# Mutational analysis of a minibinder against phenylalanyl-tRNA synthetase subunit alpha

The target was phenylalanyl-tRNA synthetase subunit alpha from Bacillaceae, possibly a single domain of it.

Target sequence: MRFEQFGFENMTGDLNRLDSLMSDYGLVRAEQWDYERVSYDRKFELKDGVFYLRVQGYAVEGDVGAHKAVIKLLVPLLGKHYYPHGLEYGEDEHFPSTLVKQCESVLAEIKKELDEFNGL

Starting binder sequence: GPPVLSPAQQRMLELAEAIGENNLQFSAERAKGDGSAASAARYEALRREFRRLNEELARYPISPKMYSYLEAVMRRGQ

The predicted pose of the binder on its target:
Amino acid sequence: MRFEQFGFENMTGDLNRLDSLMSDYGLVRAEQWDYERVSYDRKFELKDGVFYLRVQGYAVEGDVGAHKAVIKLLVPLLGKHYYPHGLEYGEDEHFPSTLVKQCESVLAEIKKELDEFNGL
Amino acid sequence: GPPVLSPAQQRMLELAEAIGENNLQFSAERAKGDGSAASAARYEALRREFRRLNEELARYPISPKMYSYLEAVMRRGQ
């Protein structure tokens, strides 16, 4: 699932501020597989499977490895984990409606804080 | 015959492959990094290309299912 309604893709922020903000909502920066990209992930272990709310971004200034970067955010995602293939974002019937509503609420709060610090 | 990608789907796939290749080149440059001005210039060129590729990919209306596929392509060989 992609959450196109919030406008995250228009936002930039300081890496250290983003790390702190995302952490307040349970999104933890995933281990780097790409030197210029970040992923903030919140895991949900439900009866129906393991799901991740994922907010990705990439550096437009600085270096993620040096913790001195300005990050442009991407459209947030909700994915179902399929070992070993990673996350599947398609097939809307995979996502419990209560989980989707929780993710929308979390993203709305994050976006509100991002709007207050526009250009972090 | 084999499946035919739309021009947009073909471009999205090409961008995902180029992003993956760029990351491999960044890793190789980092592994041999010698602190020279030439090494710094190669890093900067790789970062600029990476940002250009991501900016172009972001202009496409990517479905959730397509993004799952593109993400897997970007990670191949990592």

All structures and outcomes described here were computational predictions, and none was tested experimentally.

## Helices 1 to 3 across the target face

In the R30E/F50H/E55Q variant, the predicted interaction with the target was roughly preserved. On helix 1, E30 lost the arginine's packing against target Y35. On helix 2, H50 kept the phenylalanine's contacts with target D34, E36 and R37 and added a hydrogen bond to D34, while Q55 settled against target Y58. The pose shifted, and binder S68 lost its hold on target E88. Gains and losses may have cancelled, and the starting design remained the incumbent.

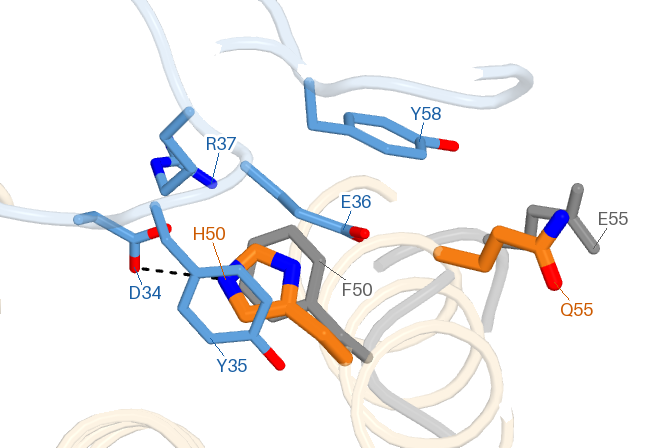
F50H and E55Q near target D34, E36, R37 and Y58, with old side chains in gray, new ones in orange and target residues in blue. Here and below, any dashes link polar atoms that lie close in one sampled model; the description keeps to bonds found in a majority of the models.

With K65Q/S68D/E71Y applied to helix 3, predicted binding was greatly reduced, and no reliable complex emerged. Binder K65 had formed a salt bridge with target E91, and S68 had hydrogen-bonded to target E88 and the Y89 backbone. Binder E71 had paired with target R54 and hydrogen-bonded to Q56 and Y89. Removing the salt bridges and placing an acid near E88 could each have contributed.

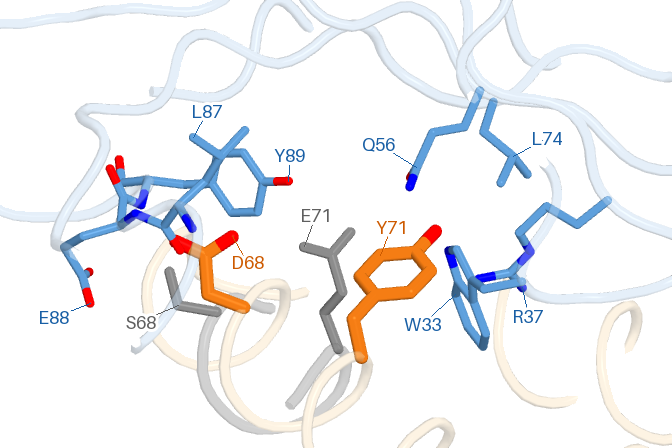
E71Y and S68D overlaid on the earlier pose, near target Q56, E88 and Y89.

## Helix 2 and the target strands

Introducing R30G/R51Y lowered the binder's predicted affinity and left its placement uncertain. Binder R51 had lain along target Y58, A59 and V60, hydrogen-bonding to the backbone of A59, V60 and G62, a pattern tyrosine could hardly reproduce. Glycine at position 30 also removed the side chain touching target Y35 and may have loosened helix 1.

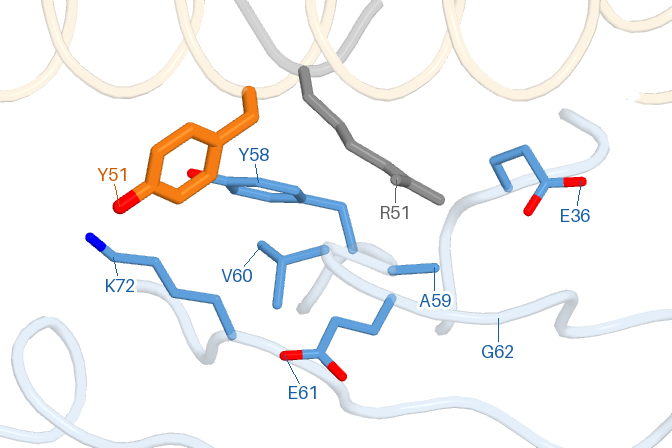
R51Y beside target Y58, A59, V60 and G62.

According to the structural model, R51K/E71R sharply decreased binding, with no dependable pose. Lysine retained the charge at binder position 51 but lacked the guanidinium group that can bridge several backbone carbonyls. Arginine at position 71 would have faced target R54 with a like charge. Either could explain the loss.

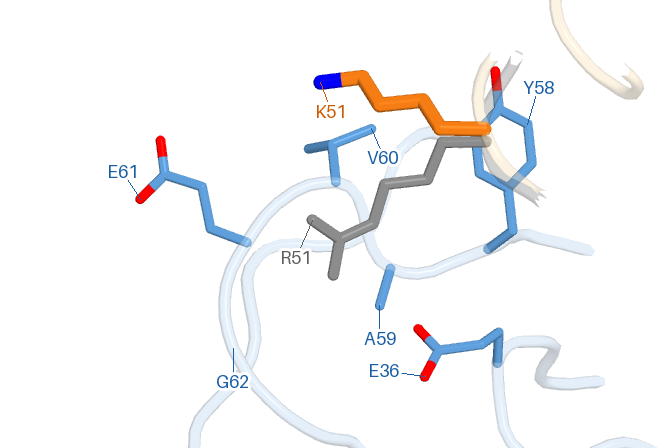
R51K overlaid on the earlier pose, near target A59, V60 and G62.

In the N54D variant, the predicted interaction was severely weakened, and the binder could not be placed reliably. Binder N54 had hydrogen-bonded to target R37 and rested against Y58. Aspartate might have been expected to suit an arginine, so these contacts did not explain the result. The site possibly required a neutral amide.

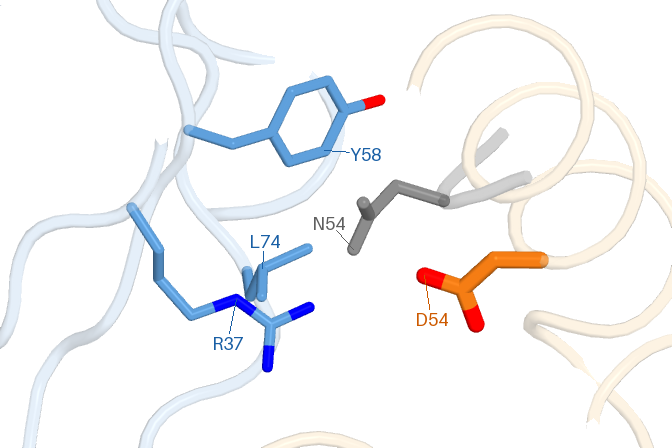
N54D overlaid on the earlier pose, near target R37 and Y58.

With E55N/R75K applied, binding was presumably maintained, and the incumbent stayed. N55 hydrogen-bonded to target Y58, which the glutamate had only grazed. K75 kept the packing against target W33 without the arginine's close approach to the like-charged target R54. Binder R51, however, lost its hydrogen bond to the target V60 backbone, perhaps offsetting these gains.

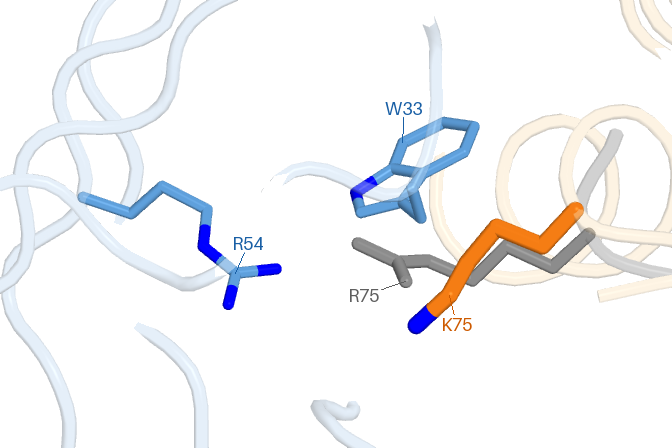
R75K beside target W33 and R54.

Introducing R51W/N54W/E71L greatly lowered predicted affinity and yielded no credible complex. Large nonpolar side chains replaced the binder's polar links to the target backbone around V60, to R37, and to R54 and Q56. Added hydrophobic bulk apparently could not substitute for those bonds.

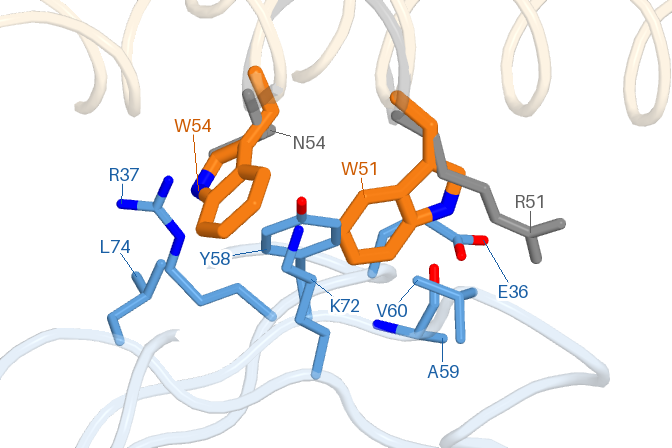
R51W and N54W overlaid on the earlier pose, near target R37, Y58 and V60.

In the model, R51Y/N54S/M74G strongly decreased binding and left the pose unresolved. Besides the loss of binder R51, serine may have been too short to reach target R37, and glycine removed the methionine that had lain against target W33. The individual costs could not be separated.

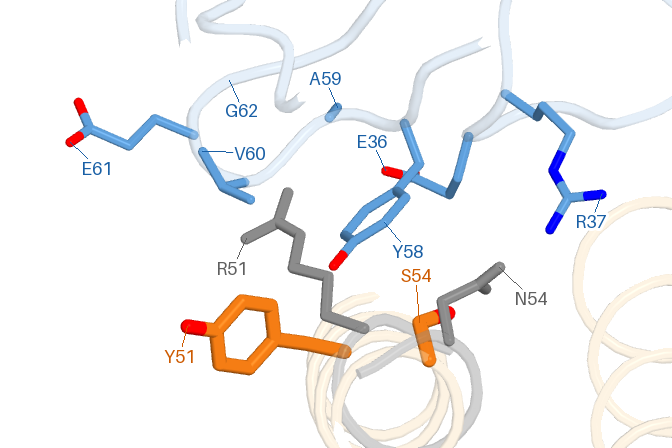
R51Y and N54S overlaid on the earlier pose, near target R37, Y58 and V60.

## Contacts with the target loops

In the N23Q variant, the predicted interaction was greatly weakened, without a trustworthy pose. Binder N23, on helix 1, had hydrogen-bonded to the backbone of target W33 and Y35 while resting on D34. Glutamine carries the same amide one methylene farther out, suggesting that this loop demanded a precise reach.

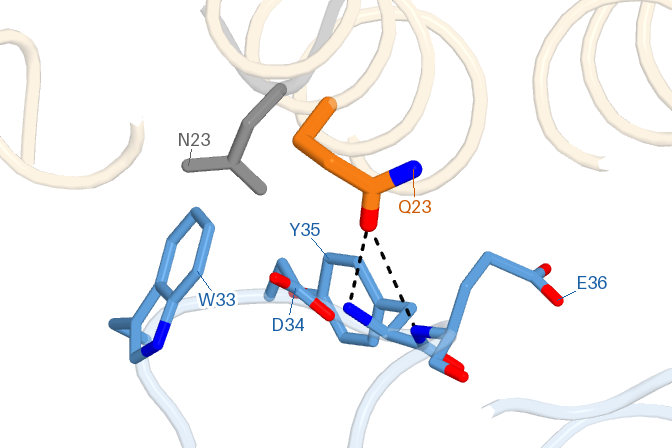
N23Q beside target W33, D34 and Y35.

With I62T applied, predicted binding was reduced and the docking became uncertain. Binder I62, in the loop before helix 3, had bonded to target R2 through its backbone, which threonine could also do. The contacts therefore offered no explanation, although isoleucine may have supported the loop's shape.

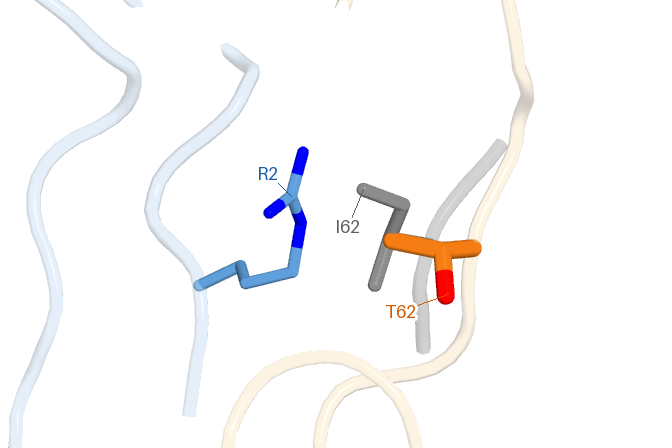
I62T beside target R2.

Introducing R51I/I62Y/P64Y lowered predicted affinity drastically, and no convincing pose was found. Isoleucine could not make the hydrogen bonds of binder R51. The tyrosines replaced I62 and the compact P64, which had nestled against target M1, R2 and Y89, and may have crowded the start of helix 3.

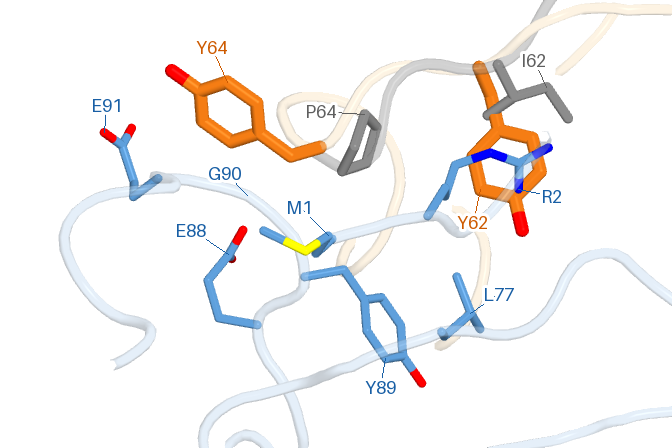
P64Y and I62Y overlaid on the earlier pose, near target M1, R2 and Y89.

According to the model, S68A greatly decreased binding and left no reliable placement. Alanine lacked the hydroxyl with which binder S68 could bond to target E88 and the Y89 backbone. That loss was a plausible but incomplete explanation, since R30E/F50H/E55Q had shed the E88 bond at no evident cost.

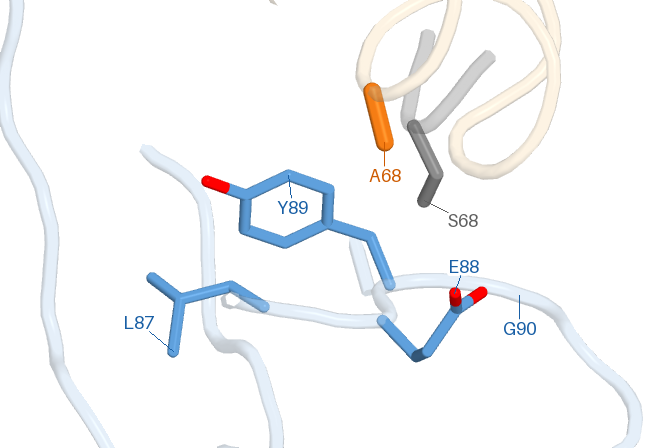
S68A beside target E88 and Y89.

In the I19V/S63V/M74F variant, the predicted interaction was much weakened, again without a dependable complex. Binder I19 had made no persistent target contact, and S63 had only brushed target R2. A rigid phenylalanine may have fitted target W33 less well than the flexible M74, but the valines could equally have disturbed the binder's fold.

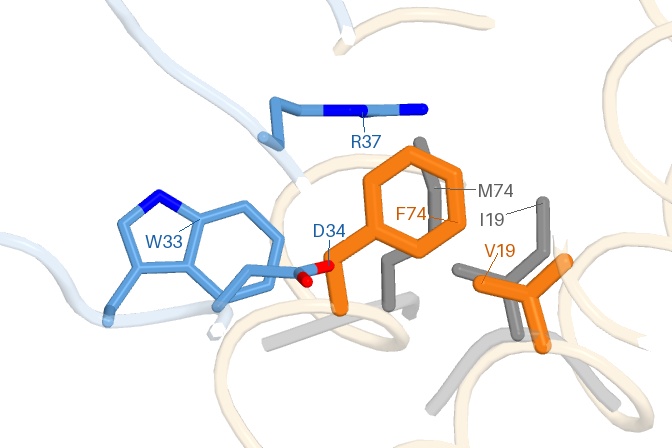
M74F and I19V overlaid on the earlier pose, near target W33, D34 and R37.

## The surfaces around target Y35, L77 and L87

With R30E/F50H/Y67Q applied, predicted binding was greatly enhanced, and this design became the incumbent. E30 packed against target Y35 and hydrogen-bonded to it, while H50 and binder N23 each gained a hydrogen bond to target D34. On helix 3, Q67 still touched target L77 but gave up the tyrosine's contacts with Q56 and Y89. Because R30E/F50H had been neutral alongside E55Q, Y67Q probably mattered, although it was never tested alone and its reduced contacts did not explain the gain.

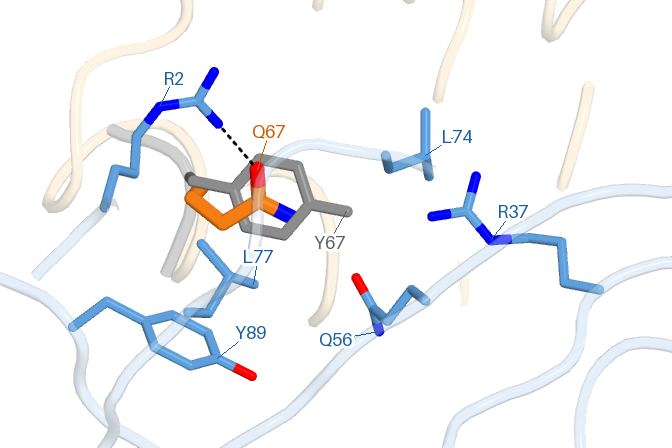
Y67Q beside target Q56, L77 and Y89.

Introducing F26V/S27I into the new incumbent greatly lowered its predicted affinity. Both new side chains still touched target Y35, but V26 lost the phenylalanine's contact with E36. Binder N23 lost its bond to the Y35 backbone, and H50 its packing against target D34 and R37. New contacts elsewhere, including a salt bridge from binder R51 to target E36, did not compensate. The β-branched residues may have unsettled helix 1 against this loop.

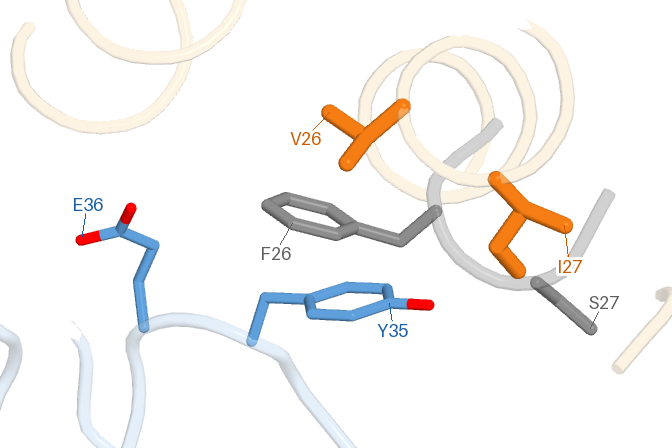
F26V and S27I beside target Y35 and E36.

In the model, N54Y sharply decreased binding and left no credible pose. A bulky ring replaced the small binder amide that had bonded to target R37 beside Y58. Together with N54D, this suggested that the position was sensitive to both size and chemistry.

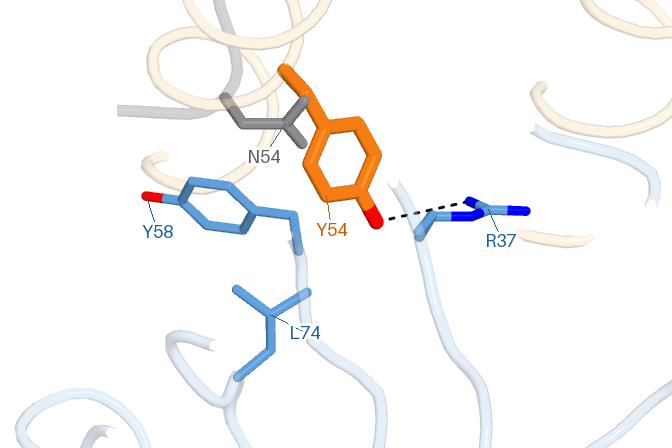
N54Y beside target R37 and Y58.

In the Q67F/S68G variant, the predicted interaction was greatly weakened. F67 touched target Q56 and Y89 as well as L77, so broader packing brought no net benefit. Binder S68 had by then only skimmed target L87, E88 and Y89, and G68 merely grazed Y89. Binder H50 also lost contact with target R37. Glycine may have destabilized helix 3, or an aromatic ring may have suited position 67 poorly.

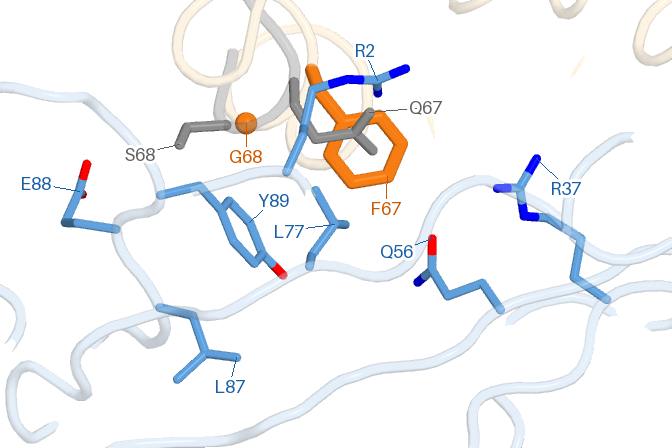
Q67F and S68G near target Q56, L77 and Y89.

With S27N applied, binding was presumably enhanced, and the design replaced the incumbent. The benefit appeared indirect, because N27 made no lasting target contact where serine had touched target Y35. Instead, binder N22 and N23 packed against Y35, and N22 gained a hydrogen bond to it as E30 lost its own. Binder F26 and H50 drew away from target E36 and R37, respectively. Helix 1 seemed to have found a better fit around the tyrosine.

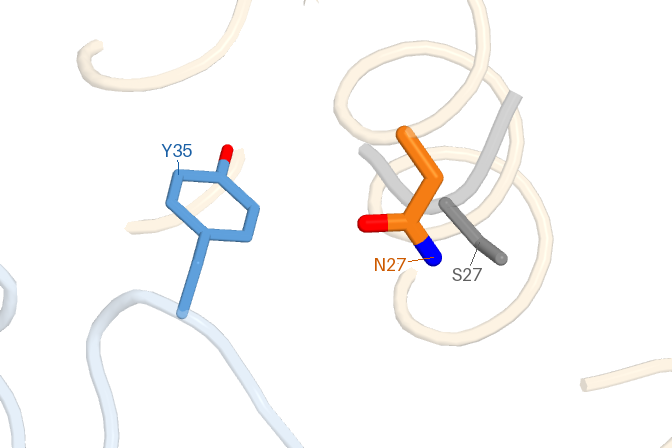
S27N beside target Y35.

Introducing M66N/R75K raised predicted affinity, and both mutations were retained. N66 kept the methionine's contact with target L87 and added a hydrogen bond to the E88 backbone, while K75 remained against target W33. Binder S6 and Q9 newly engaged the target's L87 to Y89 segment, although P64 left target L78 and K65 lost a salt bridge with target E93. The new backbone bond, and the earlier neutrality of E55N/R75K, pointed to M66N without isolating it.

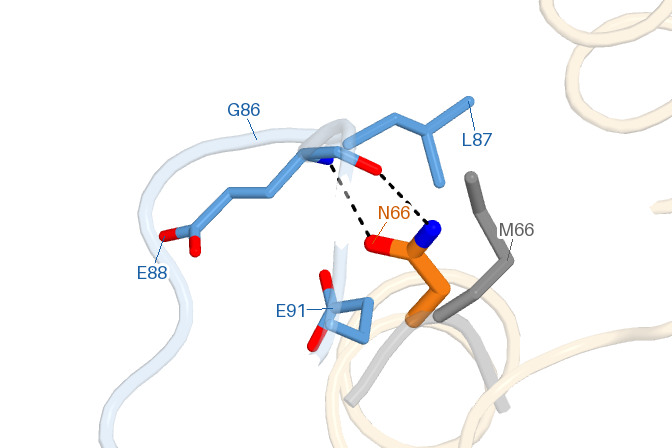
M66N beside target G86, L87 and E88.

## The interface as a whole

The best design carried S27N/R30E/F50H/M66N/Y67Q/R75K. It was predicted to bind far better than the starting design, with a confidently modelled interface.

Final binder sequence: GPPVLSPAQQRMLELAEAIGENNLQFNAEEAKGDGSAASAARYEALRREHRRLNEELARYPISPKNQSYLEAVMKRGQ

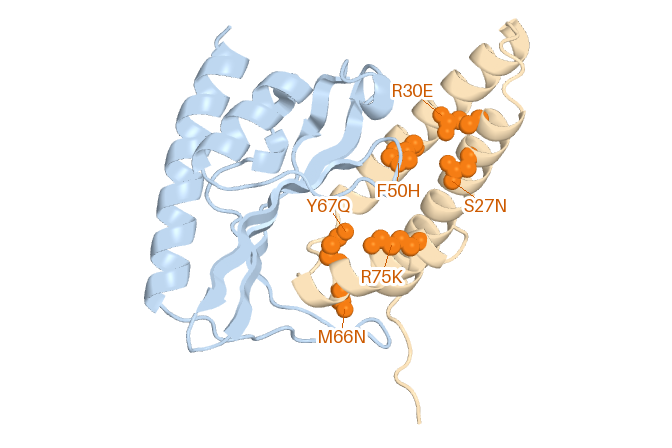
The final complex, with the target in pale blue, the binder in pale orange and side chains differing from the start as orange spheres.

At the target's W33 to R37 segment, the predictions favored short polar side chains alongside aromatic packing. Binder N22, N23 and H50 supplied hydrogen bonds to target D34 and Y35, F26 lay against Y35, and R47 paired with target E36 and D63. Asparagine was preferred to serine at binder position 27, and M74 and K75 covered target W33.

Along the target strands, the favored designs kept binder R51 for backbone hydrogen bonds, N54 for target R37, and the acidic E71 for target R54 and Q56. Every design altering one of these fared worse, although only position 54 was changed alone. Binder Q67 rested on target L77, and I62 held the target's R2 through its backbone. At the target's Y82 to Y89 loop, binder Q9 and N66 provided amides for the E88 backbone, K65 paired with E88, S68 lay against Y82 and P84, and L5, Y69 and L70 packed against L87.

The predictions argued against lengthening binder N23, making N54 acidic or aromatic, and substituting I62T or S68A. Combinations that put glycine into the helices, β-branched residues at positions 26 and 27, or bulky hydrophobic groups in place of polar anchors were also disfavored. Overall, they favored precisely placed hydrogen bonds, often to the target backbone, over additional bulk.